Engineer: The target is a bacterial MaoC family dehydratase.

Target sequence: MGTYEDGLKMIGAKSEVRFSESEINWPMIKYYCALVEDANPSYWDGDFARERWGSIIAPPGMLQVWMSRIQWKPGGITPAASLADSIPLPGDTLINVSTEAEFLRPMRIGDQLNVVDEIAAISPEKTTRLGTGHFVTTVATYRNQRGEVVARNTNQLFRFTKNQPSSDGAAGKEA

Starting nanobody, numbered sequentially along the chain: EVQLVESGGGLVQAGGSLRLSCVASGIDISKEFLAWYRQPPGNERDWVATIFREKTFYADSVKGRFTVSRDNAKNTLYLQMNSLEPEDTATYYCWDLRYDIWGQGTLVTVSS

Predicted structure:
């Protein structure tokens, strides 16, 4: 925990590079597309996909399929912490408020994805229904093994101290 | 301050070999996504090879001839280039993904 001034020093900080657990592969694409009944030939038809894209591609919606951590492995659970968790700010609670995704390049079979997260902005103190704290903007940039950007996620999080119950019911005051 | 400095370029005959070095300062290369790029005369930069931890990746045009490696104790990235062809003539750059930092480059000329 820290002060708002301590938190501001973290603007521009970047995480270490994290690789996806696996290469993009056709079996997982097929299972995903079958689950959601996506018939797009870019995911199913090798000849069509090769002509259109150079290879079978993965649906954009599978980005987090590739980037999700495998938490349990032989030997137990490996703890993971986000860059946003490490920011020295007031408040003991951190939630994700919104996510905005931008997809820039196809994800191809054989690609090994990576991500770098960055703290882009921290708001002044705000009071909401949930509590008093700071909005944190992070940008996660996803790249392939060539270093080409395939996607970006802009996340808004809120680091706060929960509102105290009040005898007069002060809930509902918002900025 | 993060810096990358390439060296080892020069003139070499076709079929020959050359090893490029990229000395890093201000970062621990064992934790970085590092790549080699090359810029042939009058052309755009082309990706050559990537190393991240134990994984390596190569452009099709260099696969089997070039090897990327690193020495963590010397904080140095290497590109071993074998069976060089005139088409490999270019200025070679190393690149760090996290900081988006390039070296100044080292020229490789392959004569026939």

Analyst: Structures and outcomes here are all computed: each effect comes from comparing a structure prediction model's interface scores, not from a measurement.

Engineer: Does combining F33M in CDR1, R53K in CDR2 and L97M in CDR3 reduce binding to the target?

Analyst: No, predicted binding improves, so all three edits are carried forward. F33 lies against target V17, F19, N114, Q145 and G147; M33 keeps only V17, F19 and Q145. At 97, leucine touches target R143, while methionine also reaches V17 and V116. Residue 53 has no steady contact either way. The longer side chain at 97 may help, but the three edits can't be separated.

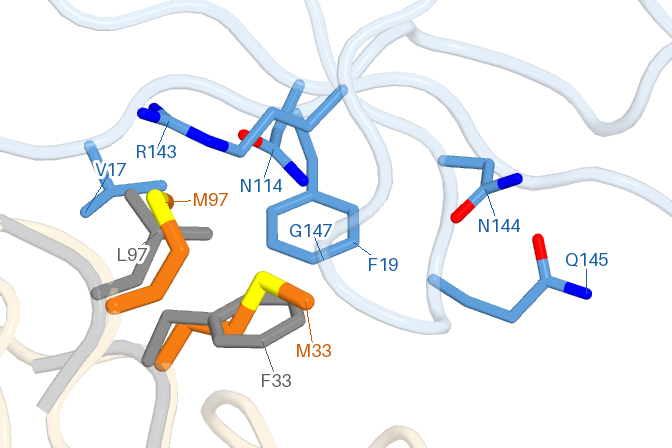
F33M and L97M near target V17, F19, N114, R143, N144, Q145 and G147, with old side chains gray, new ones orange and target residues blue. Only one of the repeated predictions is pictured each time, with dashes for its possible hydrogen bonds; the description keeps to bonds found in a majority of the models.

Engineer: So if I introduce K55L in CDR2, does binding go down?

Analyst: No, it goes up, by a large predicted margin, and L55 joins the best design so far. K55 hydrogen-bonds to target Q112 and rests against it. L55 gives that up and sits against target F19 instead. A likely reason is that a greasy side chain suits an aromatic neighbor better than a charged one does. The gain comes even though the binder's R98 loses its contact with target E16.

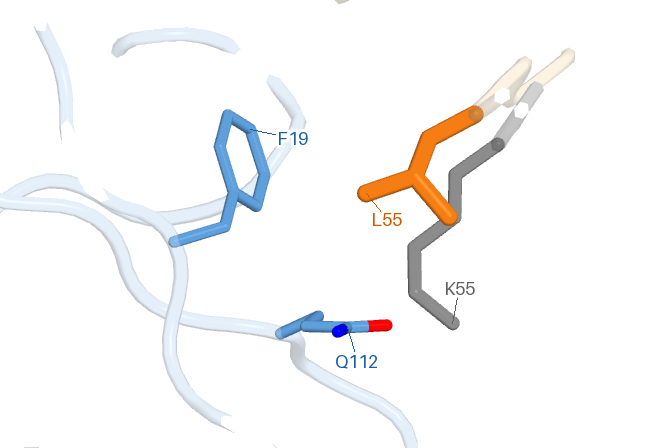
K55L beside target F19 and Q112.

Engineer: In a hypothetical where the best design so far acquires L55F, F57L and R98Y, which direction would binding move?

Analyst: Downward, most likely, and far; the candidate is dropped. L55 touches target F19, and F57 touches F19, Q112 and Q145. R98 lies along target K14, V17 and V116, its backbone hydrogen-bonding to K14 and its side chain to the backbone of S15. With the edits, the model no longer settles on a reliable arrangement, so there are no new contacts to read. Nothing here shows which edit does the damage.

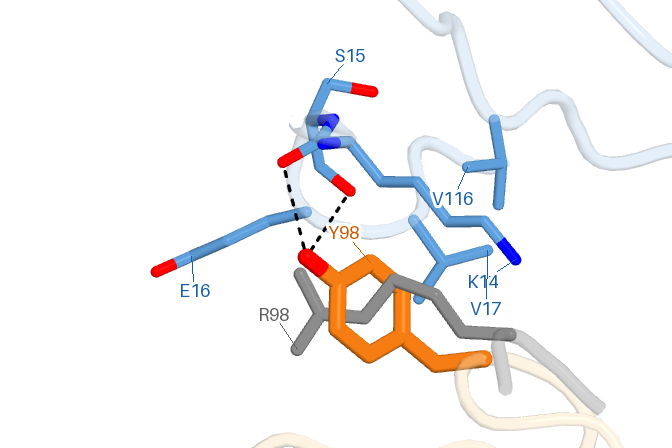
R98Y near target K14, S15, E16, V17 and V116.

Engineer: Tell me whether F57W, in CDR2, affects how the binder binds the target.

Analyst: It seems to: predicted binding weakens, and F57 stays. W57 keeps target Q112 and Q145 and gains a hydrogen bond to the backbone of G110, but loses F19. The binder also shifts, breaking the salt bridge between its K31 and target E16 and pulling M33 and F52 off V17. Tryptophan's extra bulk probably fits poorly here, and the new hydrogen bond doesn't make up for it.

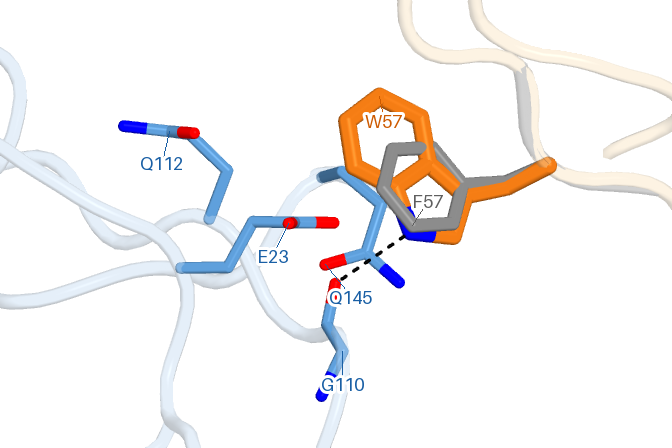
F57W near target E23, G110, Q112 and Q145, with the old binder laid onto the new pose.

Engineer: Does R98Y, in CDR3, make the binder–target association less stable when made alone?

Analyst: Yes, much less stable by prediction, so R98 stays. Y98 keeps the backbone hydrogen bond to target K14 and the contacts with V17 and V116. It adds R143 and a hydrogen bond to N114, but loses the arginine side chain's bond to the backbone of S15. K31's salt bridge with E16 goes too. Tyrosine has no positive charge, which is probably a handicap close to the acidic E16.

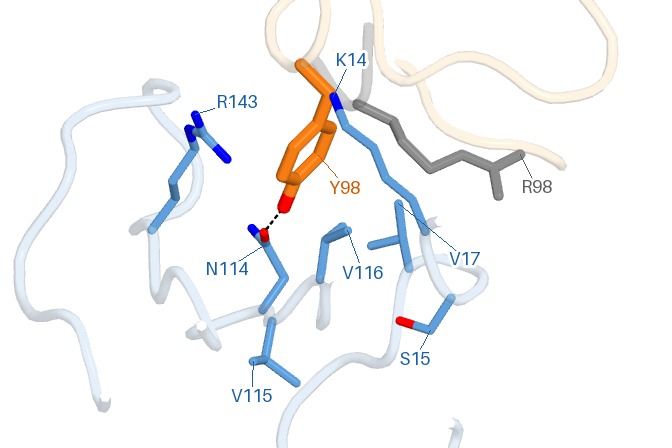
R98Y near target K14, S15, V17, N114, V115, V116 and R143.

Engineer: Does the set M33H, F52Y and W95N, one edit in each CDR, reduce binding to the target?

Analyst: Yes, the model expects a large drop, and none of the three is kept. M33 touches target V17, F19 and Q145, F52 touches V17 and F19, and W95 rests on G147. The edited complex has no dependable predicted pose. All three replacements are more polar, which probably suits the greasy V17 and F19 badly, though the edits can't be ranked against each other.

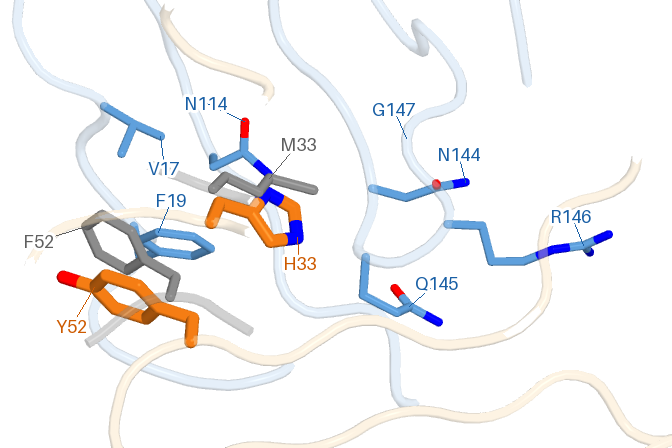
M33H and F52Y near target V17, F19, N114, N144, Q145, R146 and G147.

Engineer: So if I introduce F57L on its own, does binding go down?

Analyst: Yes, it drops a long way by prediction, and F57 stays. The phenylalanine bridges target F19, Q112 and Q145; with leucine, the model can't place the complex with confidence. Leucine is also greasy, so that alone doesn't seem to be enough. The smaller side chain has no aromatic ring, and the ring is probably what counts.

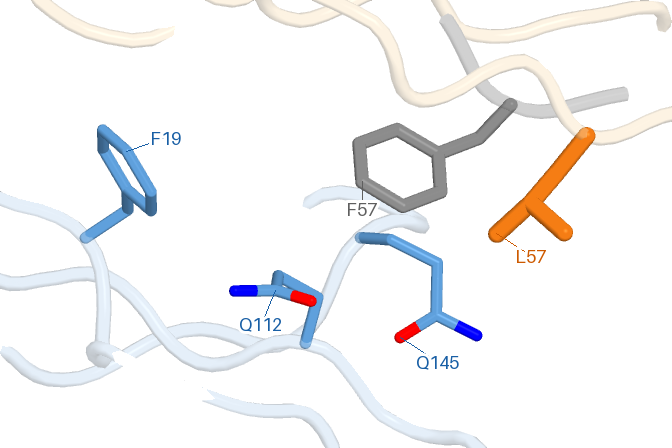
F57L near target F19, Q112 and Q145.

Engineer: In a hypothetical where the best design so far acquires F52I, also in CDR2, which direction would binding move?

Analyst: Downward, most likely, and by a wide margin; F52 is retained. I52 still meets target F19 but loses V17. Its neighbors rearrange: M33 leaves both V17 and F19, and L55 moves from F19 to Q112, while K53 picks up F19. Isoleucine is smaller and not aromatic, so it probably fills this greasy patch less well.

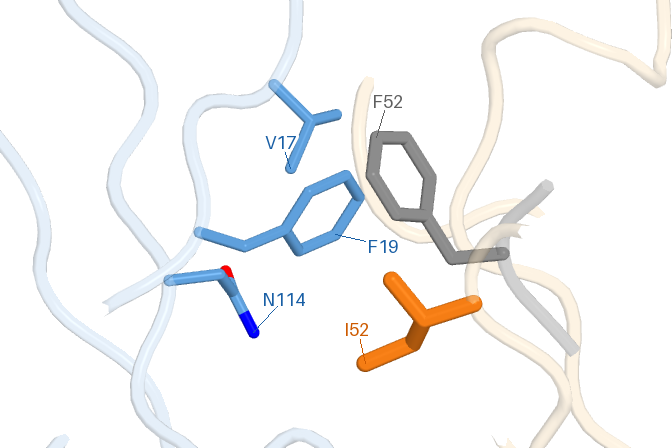
F52I near target V17, F19 and N114.

Engineer: Tell me whether K31R, F52M and R98K together affect how the binder binds the target.

Analyst: They seem to: predicted binding weakens, though not drastically, and the edits are dropped. R31 keeps the salt bridge with target E16, and K98 keeps every contact R98 has. M52 trades V17 for Q145, while L55 and F57 both lose F19. The visible changes therefore center on CDR2, where losing an aromatic side chain may hurt. That is suggestive only, since the three edits come together.

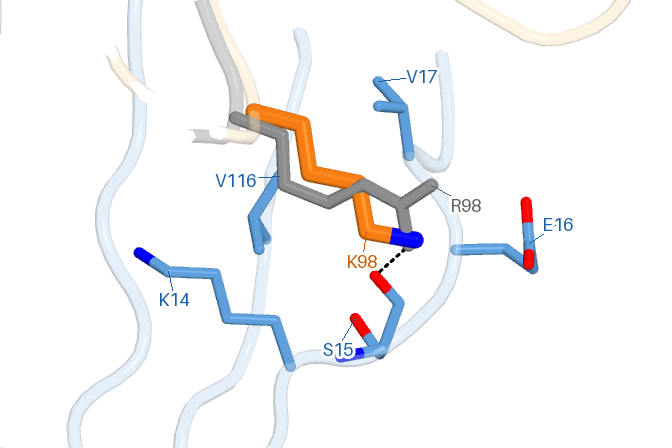
R98K near target K14, S15, E16, V17 and V116.

Engineer: Does adding T50I and F52L in CDR2 with Y99E in CDR3 make the association less stable?

Analyst: Yes, far less stable in the model's estimate, so the best design so far is unchanged. T50's side chain hydrogen-bonds to the backbone of target Q145, F52 covers V17 and F19, and Y99 only grazes K14. No trustworthy pose emerges for the new trio. Isoleucine can't make a side-chain hydrogen bond, which may contribute, but the shares of the three edits are unknown.

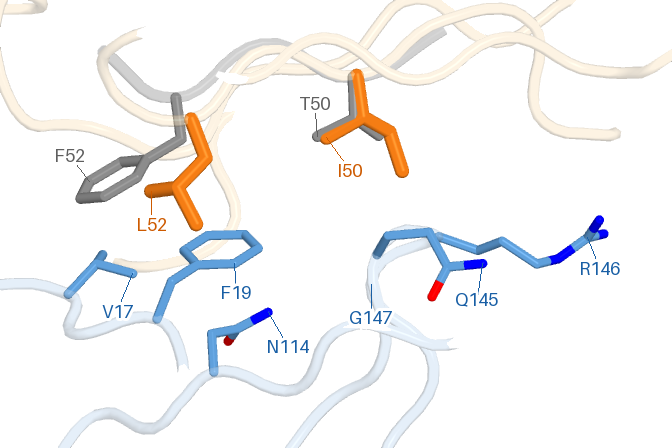
T50I and F52L near target V17, F19, N114, Q145, R146 and G147, with the variant laid onto the earlier design's pose.

Engineer: Does M97S, in CDR3, reduce binding to the target?

Analyst: No, predicted binding increases, and S97 is carried forward. M97 lies on target V17, V116 and R143, whereas S97 makes only slight contact with V17 and R143. Around it, M33 gains N114, W95 gains R143, and R98 gains E16 while leaving V17. The smaller side chain may let these neighbors settle better, but the contacts alone don't prove it.

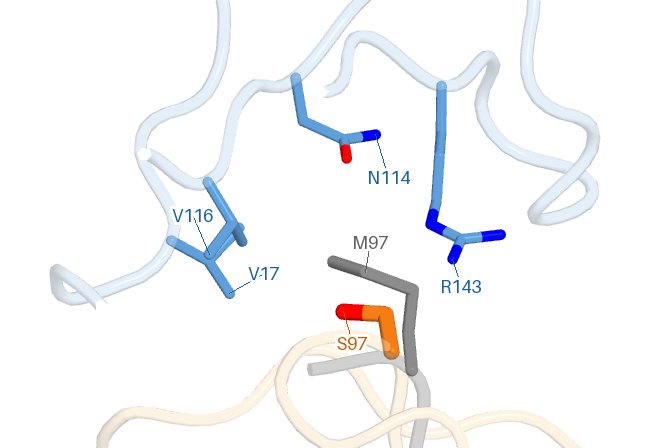
M97S near target V17, N114, V116 and R143.

Engineer: So if I introduce S97G, R98H and D100S, all in CDR3, does binding go down?

Analyst: Yes, it falls sharply by prediction, and all three are rejected. S97 and D100 touch the target only lightly, D100 at R143. R98 does more, lying against K14, S15, E16 and V116 and hydrogen-bonding to the backbone of S15. The edited loop yields no pose worth reading. Histidine is smaller than arginine and mostly uncharged at neutral pH, a plausible weakness, but the other two edits may matter as well.

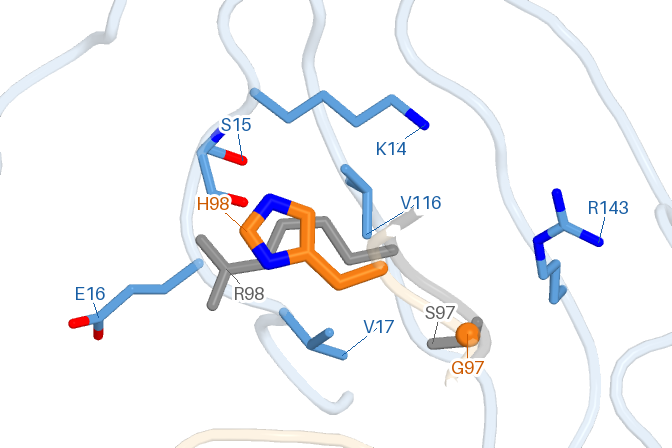
S97G and R98H near target K14, S15, E16, V17, V116 and R143.

Engineer: In a hypothetical where the best design so far acquires F52P, F57L and R98K, which direction would binding move?

Analyst: Downward, most likely, and steeply, so nothing is carried forward. F52 covers target V17 and F19, F57 spans F19, Q112 and Q145, and R98 holds the K14–E16 stretch. The model finds no convincing arrangement for the replacements. Two aromatic side chains disappear at once, which probably hurts; F57L was also predicted to be harmful alone, in the earlier background. The separate effects of F52P and R98K remain unknown.

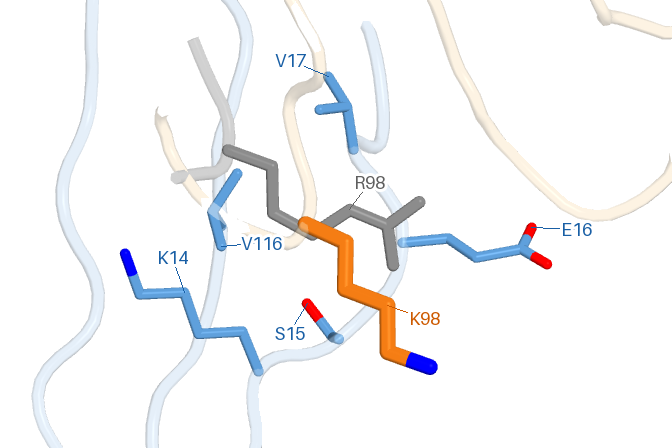
R98K near target K14, S15, E16, V17 and V116.

Engineer: Tell me whether M33L, in CDR1, affects how the binder binds the target.

Analyst: It seems to: predicted binding weakens greatly, and M33 stays. L33 still touches target V17, F19 and N114 but loses Q145, and F57 loses Q112. Leucine is just as greasy but shorter, so reach may matter here. Even so, the lost contacts look modest beside so large a drop and explain it only in part.

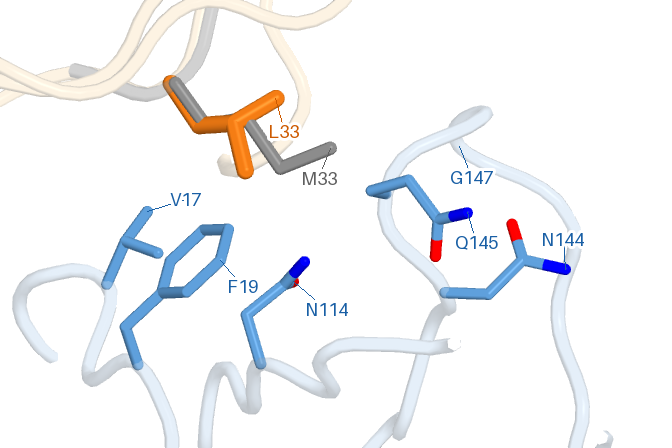
M33L near target V17, F19, N114, N144, Q145 and G147.

Engineer: Does R98F make the binder–target association less stable?

Analyst: Yes, much less stable by prediction, and R98 is kept. F98 turns to target V17 and R143, abandoning K14, S15, E16 and V116 along with the hydrogen bond to S15. K31's salt bridge with E16 breaks, and M33 leaves V17 and F19. S97 gains a hydrogen bond to R143, without rescuing the result. As with Y98, the missing positive charge is a likely cause.

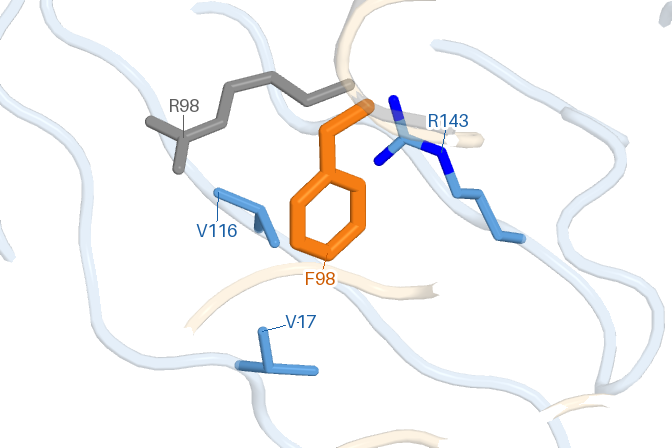
R98F near target V17, V116 and R143, with the old binder laid onto the new pose.

Engineer: Does combining T50Y and F57N in CDR2 with R98H in CDR3 reduce binding to the target?

Analyst: Yes, a large loss is predicted, and the best design so far stands. The edits replace T50, bonded to the backbone of target Q145; F57, resting on F19, Q112 and Q145; and R98, at K14 through E16. The resulting pose is too uncertain to interpret. Asparagine is small and polar, probably a poor stand-in for F57's ring, but the blame can't be divided.

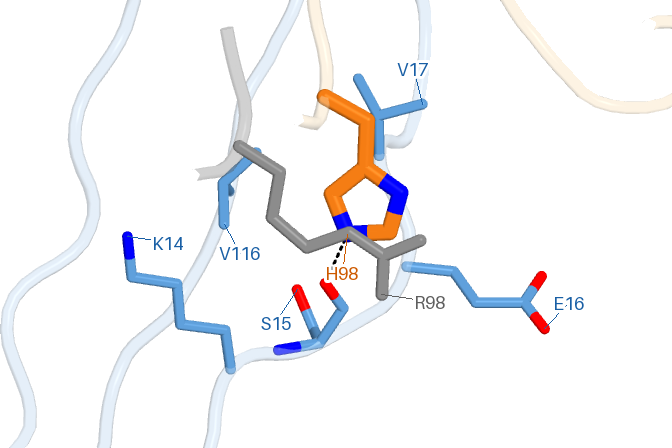
R98H near target K14, S15, E16, V17 and V116.

Engineer: So if I introduce R98Q alone, does binding go down?

Analyst: Yes, it drops heavily in the prediction, so R98 remains. Arginine's contacts with target K14, S15, E16 and V116 can't be compared with glutamine's, because the model gives no firm pose. Glutamine is polar but shorter and uncharged. Polarity by itself therefore seems insufficient, and arginine's charge probably matters near E16.

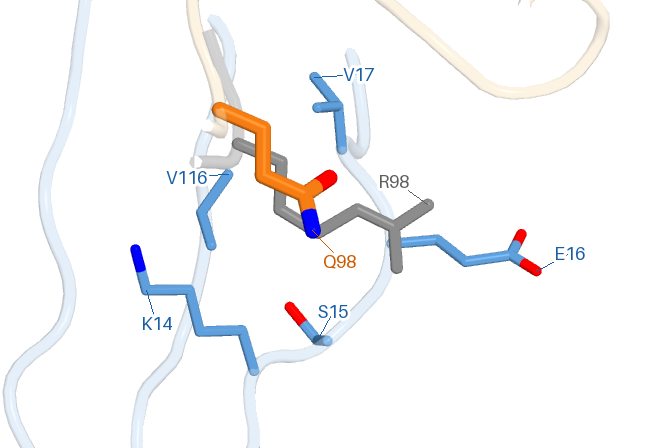
R98Q near target K14, S15, E16, V17 and V116.

Engineer: In a hypothetical where the best design so far acquires Y99I, in CDR3, which direction would binding move?

Analyst: Probably nowhere; predicted binding stays about flat, and Y99 is kept. Y99 rests on target K14, while I99 hardly meets it. R98 loses its hydrogen bond to the backbone of S15 but gains V17, and W47 gains Q145. These small gains and losses may roughly cancel.

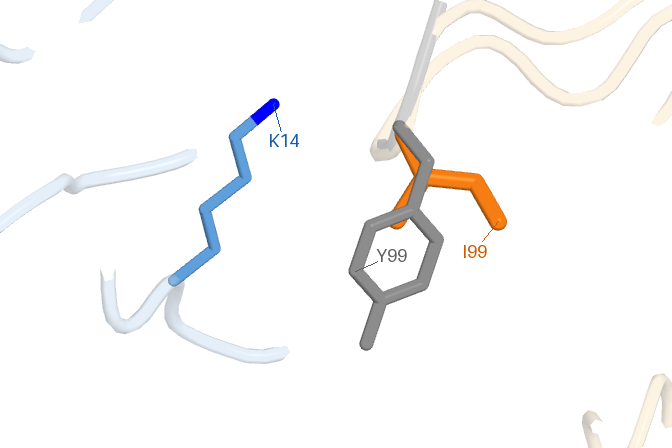
Y99I beside target K14.

Engineer: Which design is the overall best, and how does it compare with the start?

Analyst: The M97S candidate, predicted to bind far better than the start. Relative to the starting sequence it carries F33M, R53K, K55L and L97S.

Final sequence: EVQLVESGGGLVQAGGSLRLSCVASGIDISKEMLAWYRQPPGNERDWVATIFKELTFYADSVKGRFTVSRDNAKNTLYLQMNSLEPEDTATYYCWDSRYDIWGQGTLVTVSS

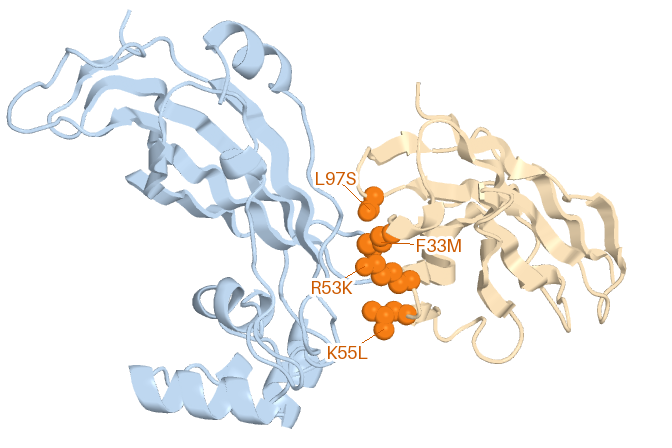
The whole final complex, target pale blue and binder pale orange, with the side chains that differ from the start as orange spheres.

Engineer: So what does this target want from a binder?

Analyst: The predictions favor a greasy CDR2 surface against target V17 and F19. Keep phenylalanine at 52 and 57: F52I, F57L and F57W each lose ground alone, so both shrinking and enlarging carry risk. Leucine at 55 is strongly preferred to lysine. At 33, methionine is favored over leucine; its advantage over phenylalanine is less certain, because F33M arrived with other edits.

Near target E16, they favor positive charge. Keep R98, since tyrosine, phenylalanine and glutamine all fare far worse alone. Lysine there was never tried by itself. K31 supplies a salt bridge to E16, and arginine preserves it, though only in a weaker combination. Keep T50 for its hydrogen bond to the backbone of Q145; its replacements failed only in company, so that advice is tentative.

A small serine at 97 is favored over methionine, and position 99 tolerates tyrosine or isoleucine. W95 touches R143 and G147, but its one replacement came with other edits. Y37 and W47 both meet R146 and were never varied. Above all, avoid putting polar groups against V17 and F19, or giving up the charge at 98.